Target, a DUF2513 domain-containing protein: MTIAGYIKQRFSYIGEMSDVGASDFALDFGFNADKEASTEDKKLIGTLIDGFIEKNILHPTSVDESGFSASWSVDSIKTHIKLLLKKYGIDLNEETAAIVGLSVIKDVSDIW

Starting antibody Fv: VH: QVQLQESGPGLVKPSQTLSLTCSFSGFSSSTDGQGWGWIRQPSGKGLEWLAYIFNGDVTLYNPSLKSRLTISKDTSKNQVSLKITSVTAADTAVYFCARGFPYIFNYWGQGTLVTVSS VL: DIQMTQSTSSLSASVGDRVTITCRASQRISRTLAWYQQKPGKAVKLLIYYASRLQSGVPSRFSGSGSGTDYTLTISSLQQEDFATYFCQQYYDSPRTFGQGTKLEIK

Computed backbone of the complex, before any changes:
């Protein structure tokens, strides 16, 4: 399994990551995307990805607090999440999308 | 505000163990996606990547030196250490600590000279 | 080990010049190449990674290009602060190896 393949696998619990997205993540974080992932690689990458997801997708409380205390700072957080998802080709599953406030619930009254 | 400072013995005798310490400040927690490493530059020669540590216990080593290298991190003291066993004159170099990704580094210290001599 | 060769060890130029520094790998490295700037007694600075991606905080006059075995660093309009030694680094395979450097000097 390549480093890019392992990255794609590690992201799978929040959604599906594209092959290009996994390769770009590896390269941006200084990994060789095409190298066969060693046990040491998997441990390092797994720890990195867990922290990245927690702080940048699930709970982005590390956004600069000095500049974003108003209501549109919430919209700015969602915009940053969407940009990251687009940058790395991540299609969130329904559960994760709901957690981060990006899900849309279809109104059944529109069936008529 | 990011700071890295190497500390080393300056002079080490052949066959002894070289110990280096890097003190760092101004960095966020270990979950920011970066770790710490060591690079050396022998006099008049190119740079040589030595070792990398992430999250205190995940390590990578230069394969040609792996049997002699140990990298460790003391999170409570904001320190990263490198040991090189059985040193020879070939280990004389300026040693840099650095922060970044496993294979490329964005923040480097100023370097500390270590001389291996009788 | 993958050998990185910078065929020019020293290069003289004037402020305002366009400068190109070359680096050749002993095998294909799939653009997994970085460029660094080193001044005596100063911290080394990452300029370019993945052959052409500009590191944050690096002036746009720096650019990188290349593929396969041949890579270049270009400074489009040389500034006084750009006189330094520049070296490439491959991170395709272990060990990560560096070129010997190209010293850029004031003409």
């Amino acid at each position: 399994m390549t480093i890019a393949g392992y990255i794609k696998q590690r992201f799978s619990y929040i959604g599906e990551m594209s092959d290009v997205g996994a390769s770009d993540f590896a390269l941006d974080f200084g990994f060789n995307a095409d190298k066969e992932a060693s046990t040491e690689d998997k441990k390092l990458i797994g720890t990195l990805i867990d922290g990245f997801i927690e702080k940048n997708i699930l709970h982005p409380t590390s956004v600069d607090e000095s500049g974003f205390s108003a209501s549109w700072s919430v919209d700015s957080i969602k915009t940053h999440i969407k940009l990251l998802l687009k940058k790395y080709g991540i299609d969130l599953n329904e559960e994760t999308a709901a957690i981060v406030g990006l899900s849309v619930i279809k109104d059944v009254s529109d069936i008529w | 505000q990011v700071q890295l400072q190497e500390s080393g013995p300056g002079l080490v005798k052949p066959s002894q163990t070289l110990s280096l310490t890097c003190s760092f400040s101004g960095f966020s927690s270990s979950t920011d996606g970066q770790g710490w490493g060591w690079i050396r530059q022998p006099s008049g020669k190119g740079l040589e990547w030595l070792a990398y540590i992430f999250n205190g216990d995940v390590t990578l080593y230069n394969p040609s030196l792996k049997s002699r290298l140990t990298i460790s991190k003391d999170t409570s003291k904001n320190q990263v250490s490198l040991k090189i066993t059985s040193v020879t004159a070939a280990d004389t170099a300026v040693y840099f600590c650095a922060r970044g990704f496993p294979y490329i580094f964005n923040y480097w210290g100023q370097g500390t000279l270590v001389t291996v001599s009788s | 080990d993958i050998q990185m060769t910078q065929s020019t060890s020293s290069l003289s130029a004037s402020v305002g010049d366009r400068v190109t520094i070359t680096c050749r790998a002993s095998q294909r490295i799939s653009r997994t190449l970085a460029w660094y700037q080193q001044k005596p007694g100063k911290a080394v600075k990452l300029l370019i990674y993945y052959a052409s991606r500009l590191q944050s905080g690096v002036p746009s006059r720096f650019s990188g290009s290349g593929s396969g075995t041949d890579y270049t660093l270009t400074i489009s309009s040389l500034q006084q602060e750009d006189f330094a030694t520049y070296f490439c680094q491959q991170y395709y395979d272990s060990p990560r190896t560096f070129g010997q450097g190209t010293k850029l000097e004031i003409k």

The site comprised two helical stretches of the target, L27 to F29 and the face running from E40 to K55, with loop residues G30, F31, N32 and K35 between them. Hydrophobic side chains such as F29, F31, L44 and L48 lay among charged ones. Binder residues are marked HC (heavy chain) or LC (light chain) and numbered sequentially along each chain; unmarked residues belong to the target. All structures and effects on binding described here came from computational prediction, and none was measured at the bench.

The first variant changed F to I at HC position 101 in CDR-H3, where the phenylalanine had rested against target F29. The replacement was expected to help, and the variant became the parent sequence, the base for further replacements. Isoleucine kept the F29 contact while the binder shifted: HC V58 reached T47, HC L60 reached E40 and HC Y103 reached L44. HC I104 left G30, and LC Y92 lost a backbone hydrogen bond to N32. The smaller side chain may have let the binder settle closer to the helix bearing L44.

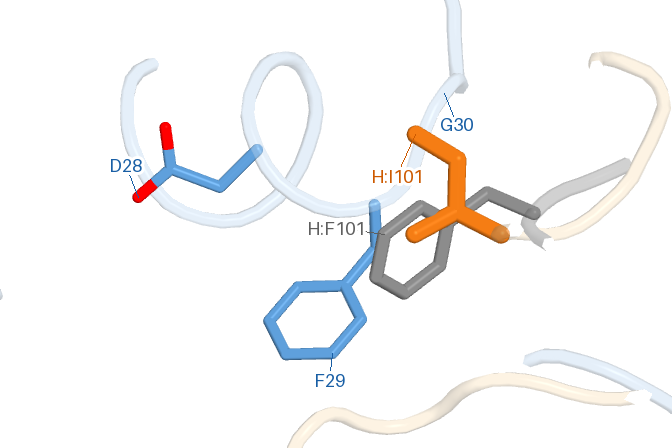
F to I at HC position 101 beside target D28, F29 and G30, with the old side chain gray, the new one orange and target residues blue. Each close-up shows one of several predicted models, with close polar atoms joined by dashes; the text follows the consensus of the predictions, so the two can differ.

Next came L to H at HC position 60, a CDR-H2 leucine that lay against target E40. This was expected to hurt, and leucine stayed. The binder could not be placed reliably, so any reason is tentative, but a polar ring may have been a poor substitute for aliphatic packing along the glutamate side chain.

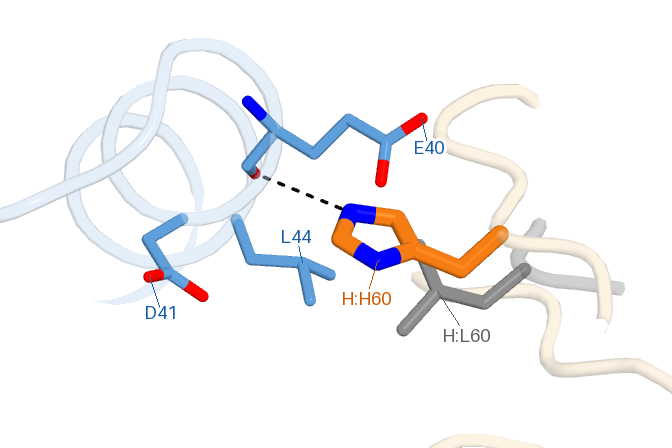
L to H at HC position 60, with target E40, D41 and L44.

Another variant paired I to H at HC position 101 with S to N at LC position 94 in CDR-L3. The isoleucine had contacted target F29, while the serine only grazed E40. Together they were expected to hurt badly and were dropped. No dependable complex emerged. Histidine might have suited F29 less than a hydrophobic residue did, though neither replacement was tried alone.

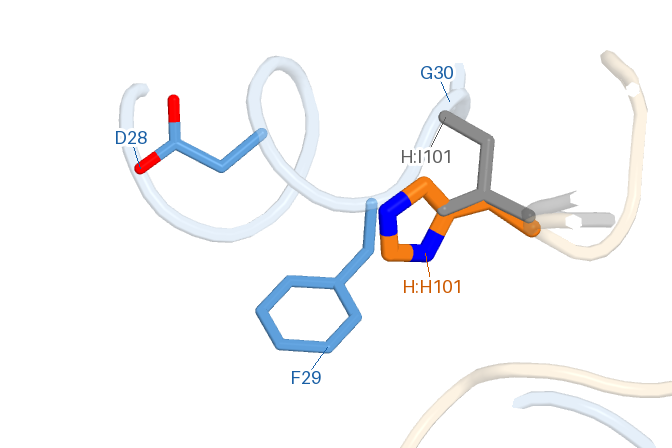
I to H at HC position 101, with target D28, F29 and G30.

N to S at HC position 55 in CDR-H2 was combined with I to F at HC position 101. The outgoing residues had touched target T47 and F29, respectively. The pair was expected to hurt, so the parent sequence stood. The binding geometry was uncertain; the loss agreed with the earlier preference for isoleucine over phenylalanine, but the shorter serine could also have contributed.

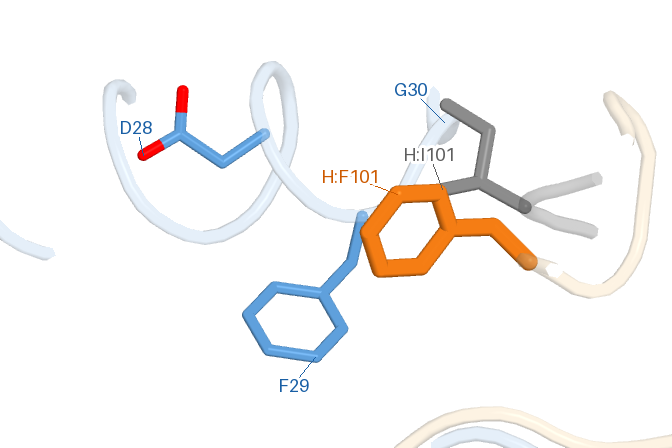
I to F at HC position 101, near target D28, F29 and G30.

L to R at HC position 60 again replaced the leucine lying against target E40. It was expected to hurt severely and was not kept. No reliable placement was found, despite the opposite charges of arginine and glutamate. Taken with histidine, this suggested that the position favored compact, nonpolar packing over a larger polar group.

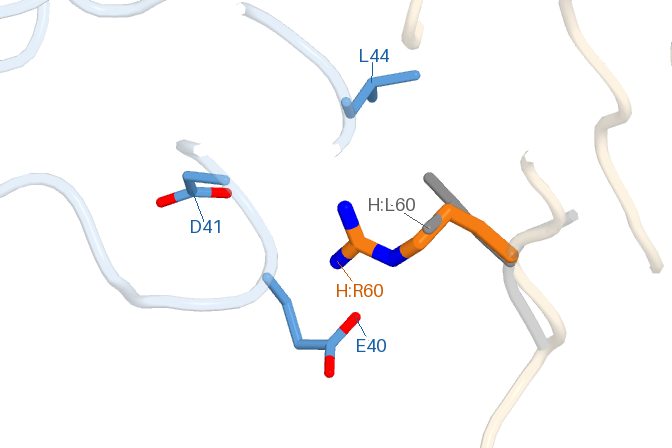
L to R at HC position 60, with target E40, D41 and L44.

The following variant carried D to V at HC position 32 in CDR-H1 and L to V at HC position 60. The aspartate had only brushed target F29, and the leucine had contacted E40. This combination was expected to help, and both replacements entered the parent sequence. HC V32 now sat against F52 and K55, and HC V60 touched L44 as well as E40. HC Y52 also met L44, while HC Y103 gained packing and a hydrogen bond with E40. Removing a charge near aromatic residues and trimming a side chain beside the helix were both plausible benefits, but their shares could not be separated.

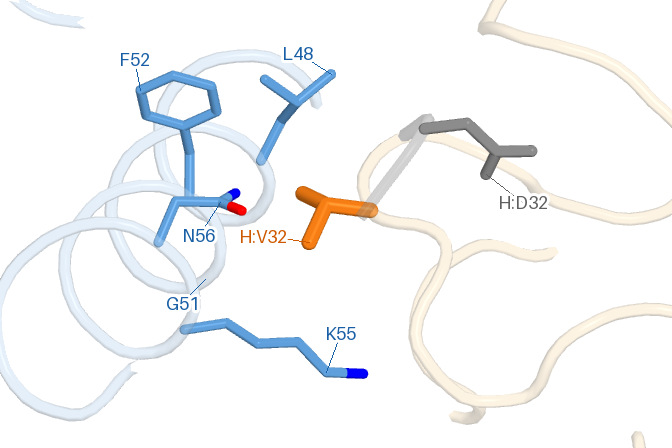
D to V at HC position 32, with target L48, G51, F52 and K55.

S to N at HC position 29 altered a CDR-H1 residue that made a backbone hydrogen bond to target K55. Binding was expected to stay about the same, and serine was retained. The asparagine had no lasting contact with the target, and HC Y103 lost its packing against E40, so neither lost interaction appeared decisive.

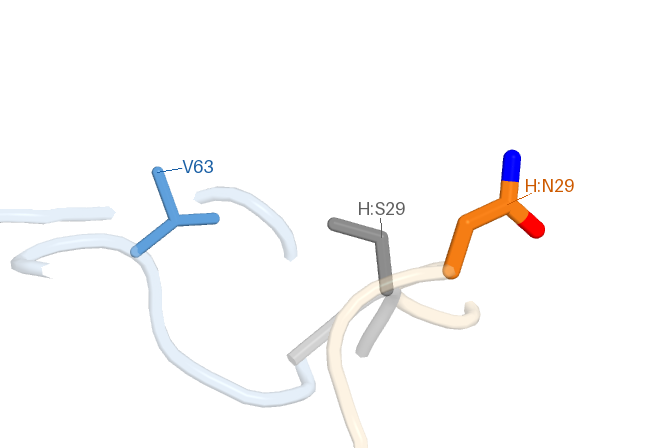
S to N at HC position 29, shown with target V63.

In CDR-L3, Y to A at LC position 92 removed a ring that had leaned on target N32 and K35. The replacement was expected to make little difference, and the parent sequence kept its tyrosine. Alanine still touched N32 but not K35, and HC Y103 again lost its packing against E40. The LC ring's contact with a flexible lysine probably added little.

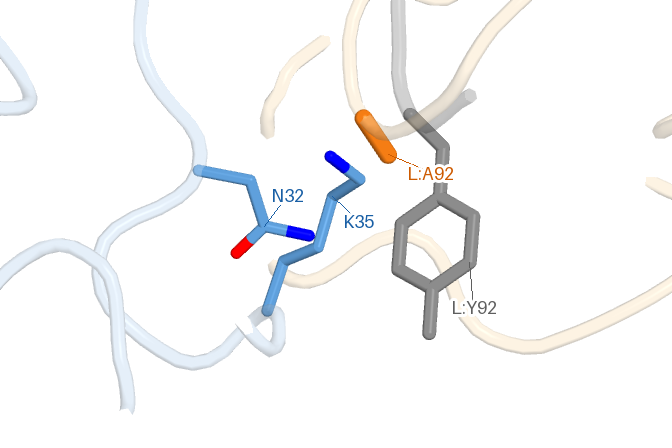
Y to A at LC position 92, with target N32 and K35.

Y to V at HC position 103 in CDR-H3 came with R to N at LC position 53 in CDR-L2. The tyrosine had nestled against target F31, E40 and L44 and hydrogen-bonded to E40 and D41; the arginine had touched L27. The two were expected to hurt greatly and were discarded. The complex could not be modelled with confidence. Valine has neither the reach nor the hydroxyl of tyrosine, a likely cost, although losing the arginine may have mattered too.

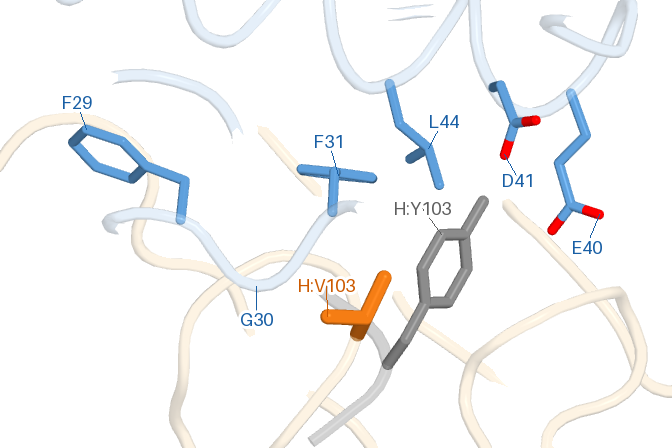
Y to V at HC position 103, with target F31, E40, D41 and L44.

A further variant made Y to P at HC position 103 and T to R at LC position 32 in CDR-L1. It replaced the same tyrosine, spanning target F31, L44 and the acidic pair, along with a threonine resting on N32. This was also expected to hurt badly, leaving the parent sequence unchanged. There was no trustworthy arrangement to inspect. Proline could not have supplied the tyrosine's hydrogen bonds, and arginine might have crowded the target loop.

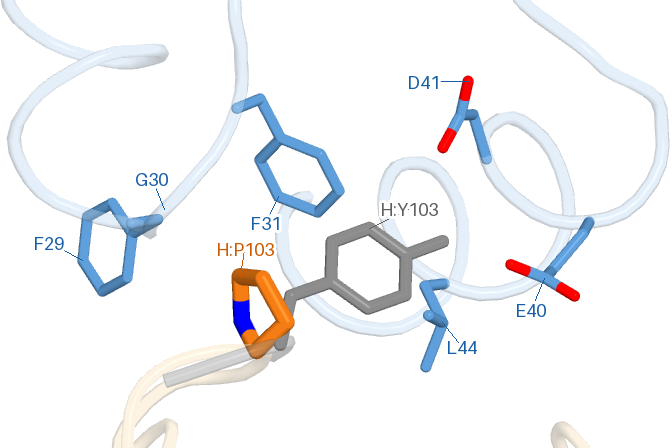
Y to P at HC position 103, overlaid on the parent's pose, with target F31, E40, D41 and L44.

V to D at HC position 32 and I to F at HC position 101 restored two starting residues. The valine had contacted target F52 and K55, and the isoleucine F29 and G30. Reverting them was expected to hurt, and neither reversion was kept. Aspartate only skimmed F29 and K55, while phenylalanine held F29 alone. HC F54 also lost L44, and HC P102 lost L48. Poorer hydrophobic packing across the site was the likely cause.

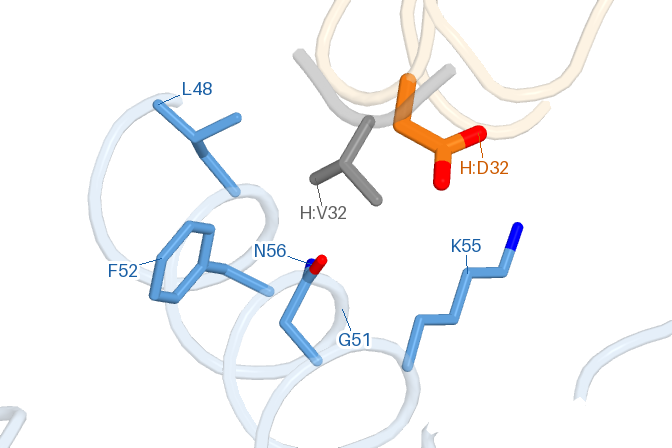
V to D at HC position 32, with target L48, G51, F52 and K55.

N to Q at HC position 55 was then tried with I to L at HC position 101. The asparagine had lain against target T47, and the isoleucine against F29 and G30. The pair was expected to help and was carried into the parent sequence. Glutamine made only glancing contact with T47, leucine touched just F29, and HC P102 lost L48. These sparser contacts did not explain the gain.

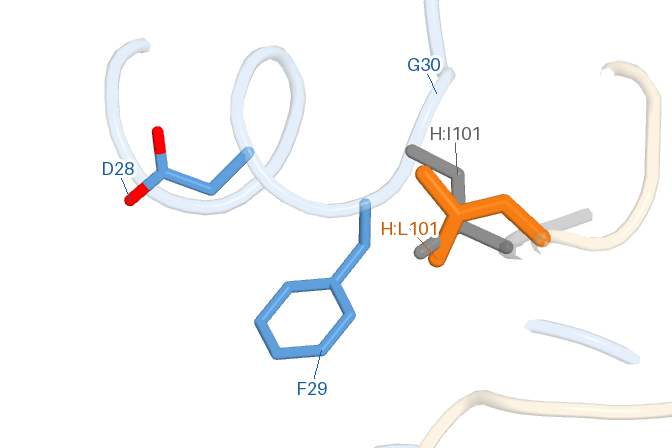
I to L at HC position 101, with target D28, F29 and G30.

The next variant joined S to L at HC position 30 in CDR-H1 with Y to P at HC position 103. The serine had scarcely reached target K55, whereas the tyrosine contacted F31 and L44 and hydrogen-bonded to E40 and D41. The replacements were expected to hurt severely and were set aside. The binder's placement was unresolved. Every variant lacking this tyrosine had fared very poorly, which pointed to it as the common cause, though each carried a second replacement.

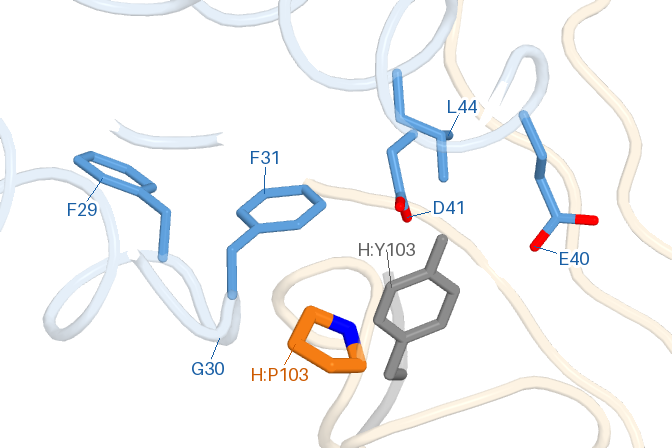
Y to P at HC position 103, superimposed on the parent's pose, with target F31, E40, D41 and L44.

Adjacent CDR-H3 residues were changed together, L to W at HC position 101 and P to M at HC position 102. Leucine had touched target F29, and proline F31 and L44. The combination was expected to hurt greatly and went no further. No convincing complex was obtained. Tryptophan may have been too bulky, or losing proline may have loosened the loop that presented HC Y103.

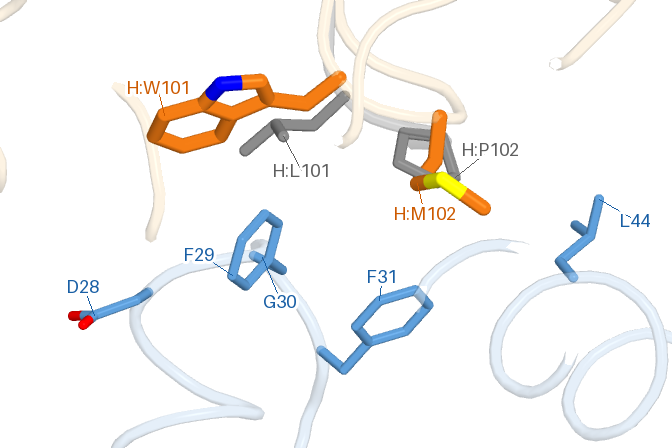
L to W at HC position 101 and P to M at HC position 102, with target F29, F31 and L44.

G to H at HC position 26 in CDR-H1 accompanied L to I at HC position 101. The glycine had no stable target contact, and the leucine rested on F29. These replacements were expected to help, and the variant became the parent sequence. Histidine likewise made no stable contact and isoleucine stayed on F29, so the contacts offered no explanation. Because isoleucine and leucine were only ever exchanged alongside another replacement, their order of merit remained open.

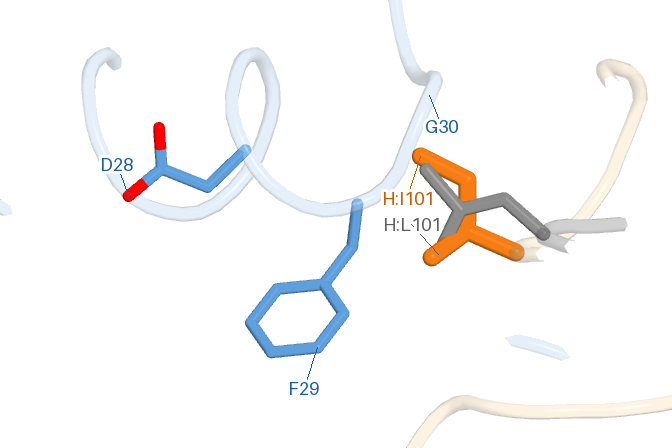
L to I at HC position 101, with target D28, F29 and G30.

I to F at HC position 101 was paired with Y to E at LC position 92. The isoleucine had contacted target F29, and the tyrosine had lain against K35 and formed a backbone hydrogen bond to it. The pair was expected to hurt badly and was not adopted. Phenylalanine still met F29, but glutamate only grazed N32 and K35, forming no salt bridge. Since alanine had been tolerated at LC position 92, loss of that ring seemed a less likely cause than the phenylalanine, the added charge, or both.

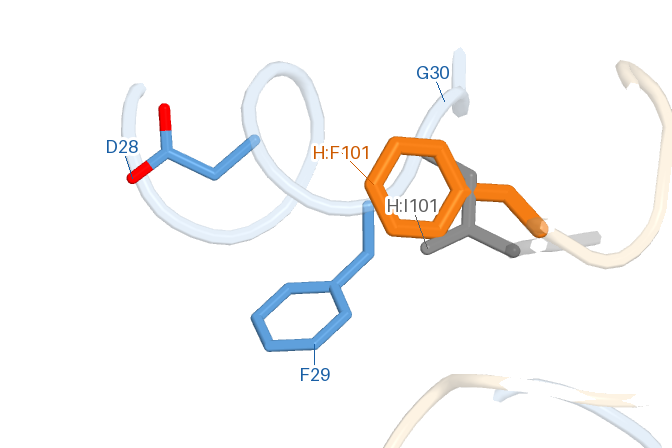
I to F at HC position 101, beside target D28, F29 and G30.

The best design overall carried G to H at HC position 26, D to V at 32, N to Q at 55, L to V at 60 and F to I at 101, with the LC unchanged. It was predicted to bind far better than the start.

Its sequence: VH: QVQLQESGPGLVKPSQTLSLTCSFSHFSSSTVGQGWGWIRQPSGKGLEWLAYIFQGDVTVYNPSLKSRLTISKDTSKNQVSLKITSVTAADTAVYFCARGIPYIFNYWGQGTLVTVSS VL: DIQMTQSTSSLSASVGDRVTITCRASQRISRTLAWYQQKPGKAVKLLIYYASRLQSGVPSRFSGSGSGTDYTLTISSLQQEDFATYFCQQYYDSPRTFGQGTKLEIK

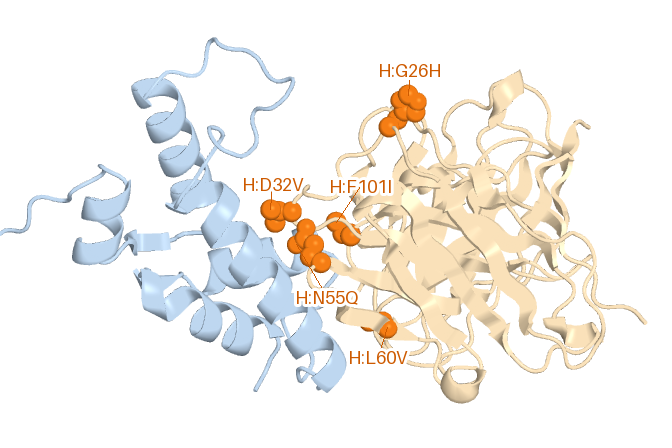
The final complex, with the target pale blue, the binder pale orange and side chains that differ from the start as orange spheres.

The predictions favored a largely hydrophobic HC surface with well-placed polar contacts. In CDR-H3 that meant a medium-sized aliphatic residue at HC position 101 against target F29, HC P102 against F31, and HC Y103, which combined packing on F31 and L44 with hydrogen bonds to E40 and D41. Valines at HC positions 32 and 60, favored as a pair, covered G51, F52 and K55 at one end of the helical face and E40 and L44 at the other. HC Y52, F54 and V58, never varied, covered the stretch from K43 to L48. HC H26 and Q55 accompanied gains without an evident structural reason.

The LC lined the target loop and supplied modelled salt bridges from LC R53 to D28, LC D93 to K35 and LC R96 to E40. HC position 29 tolerated asparagine, and LC position 92 alanine. The predictions disfavored phenylalanine at HC position 101 and histidine or arginine at HC position 60. On the weaker evidence of paired replacements, they also argued against other rings at HC position 101, aspartate at HC position 32, and giving up HC P102 or HC Y103.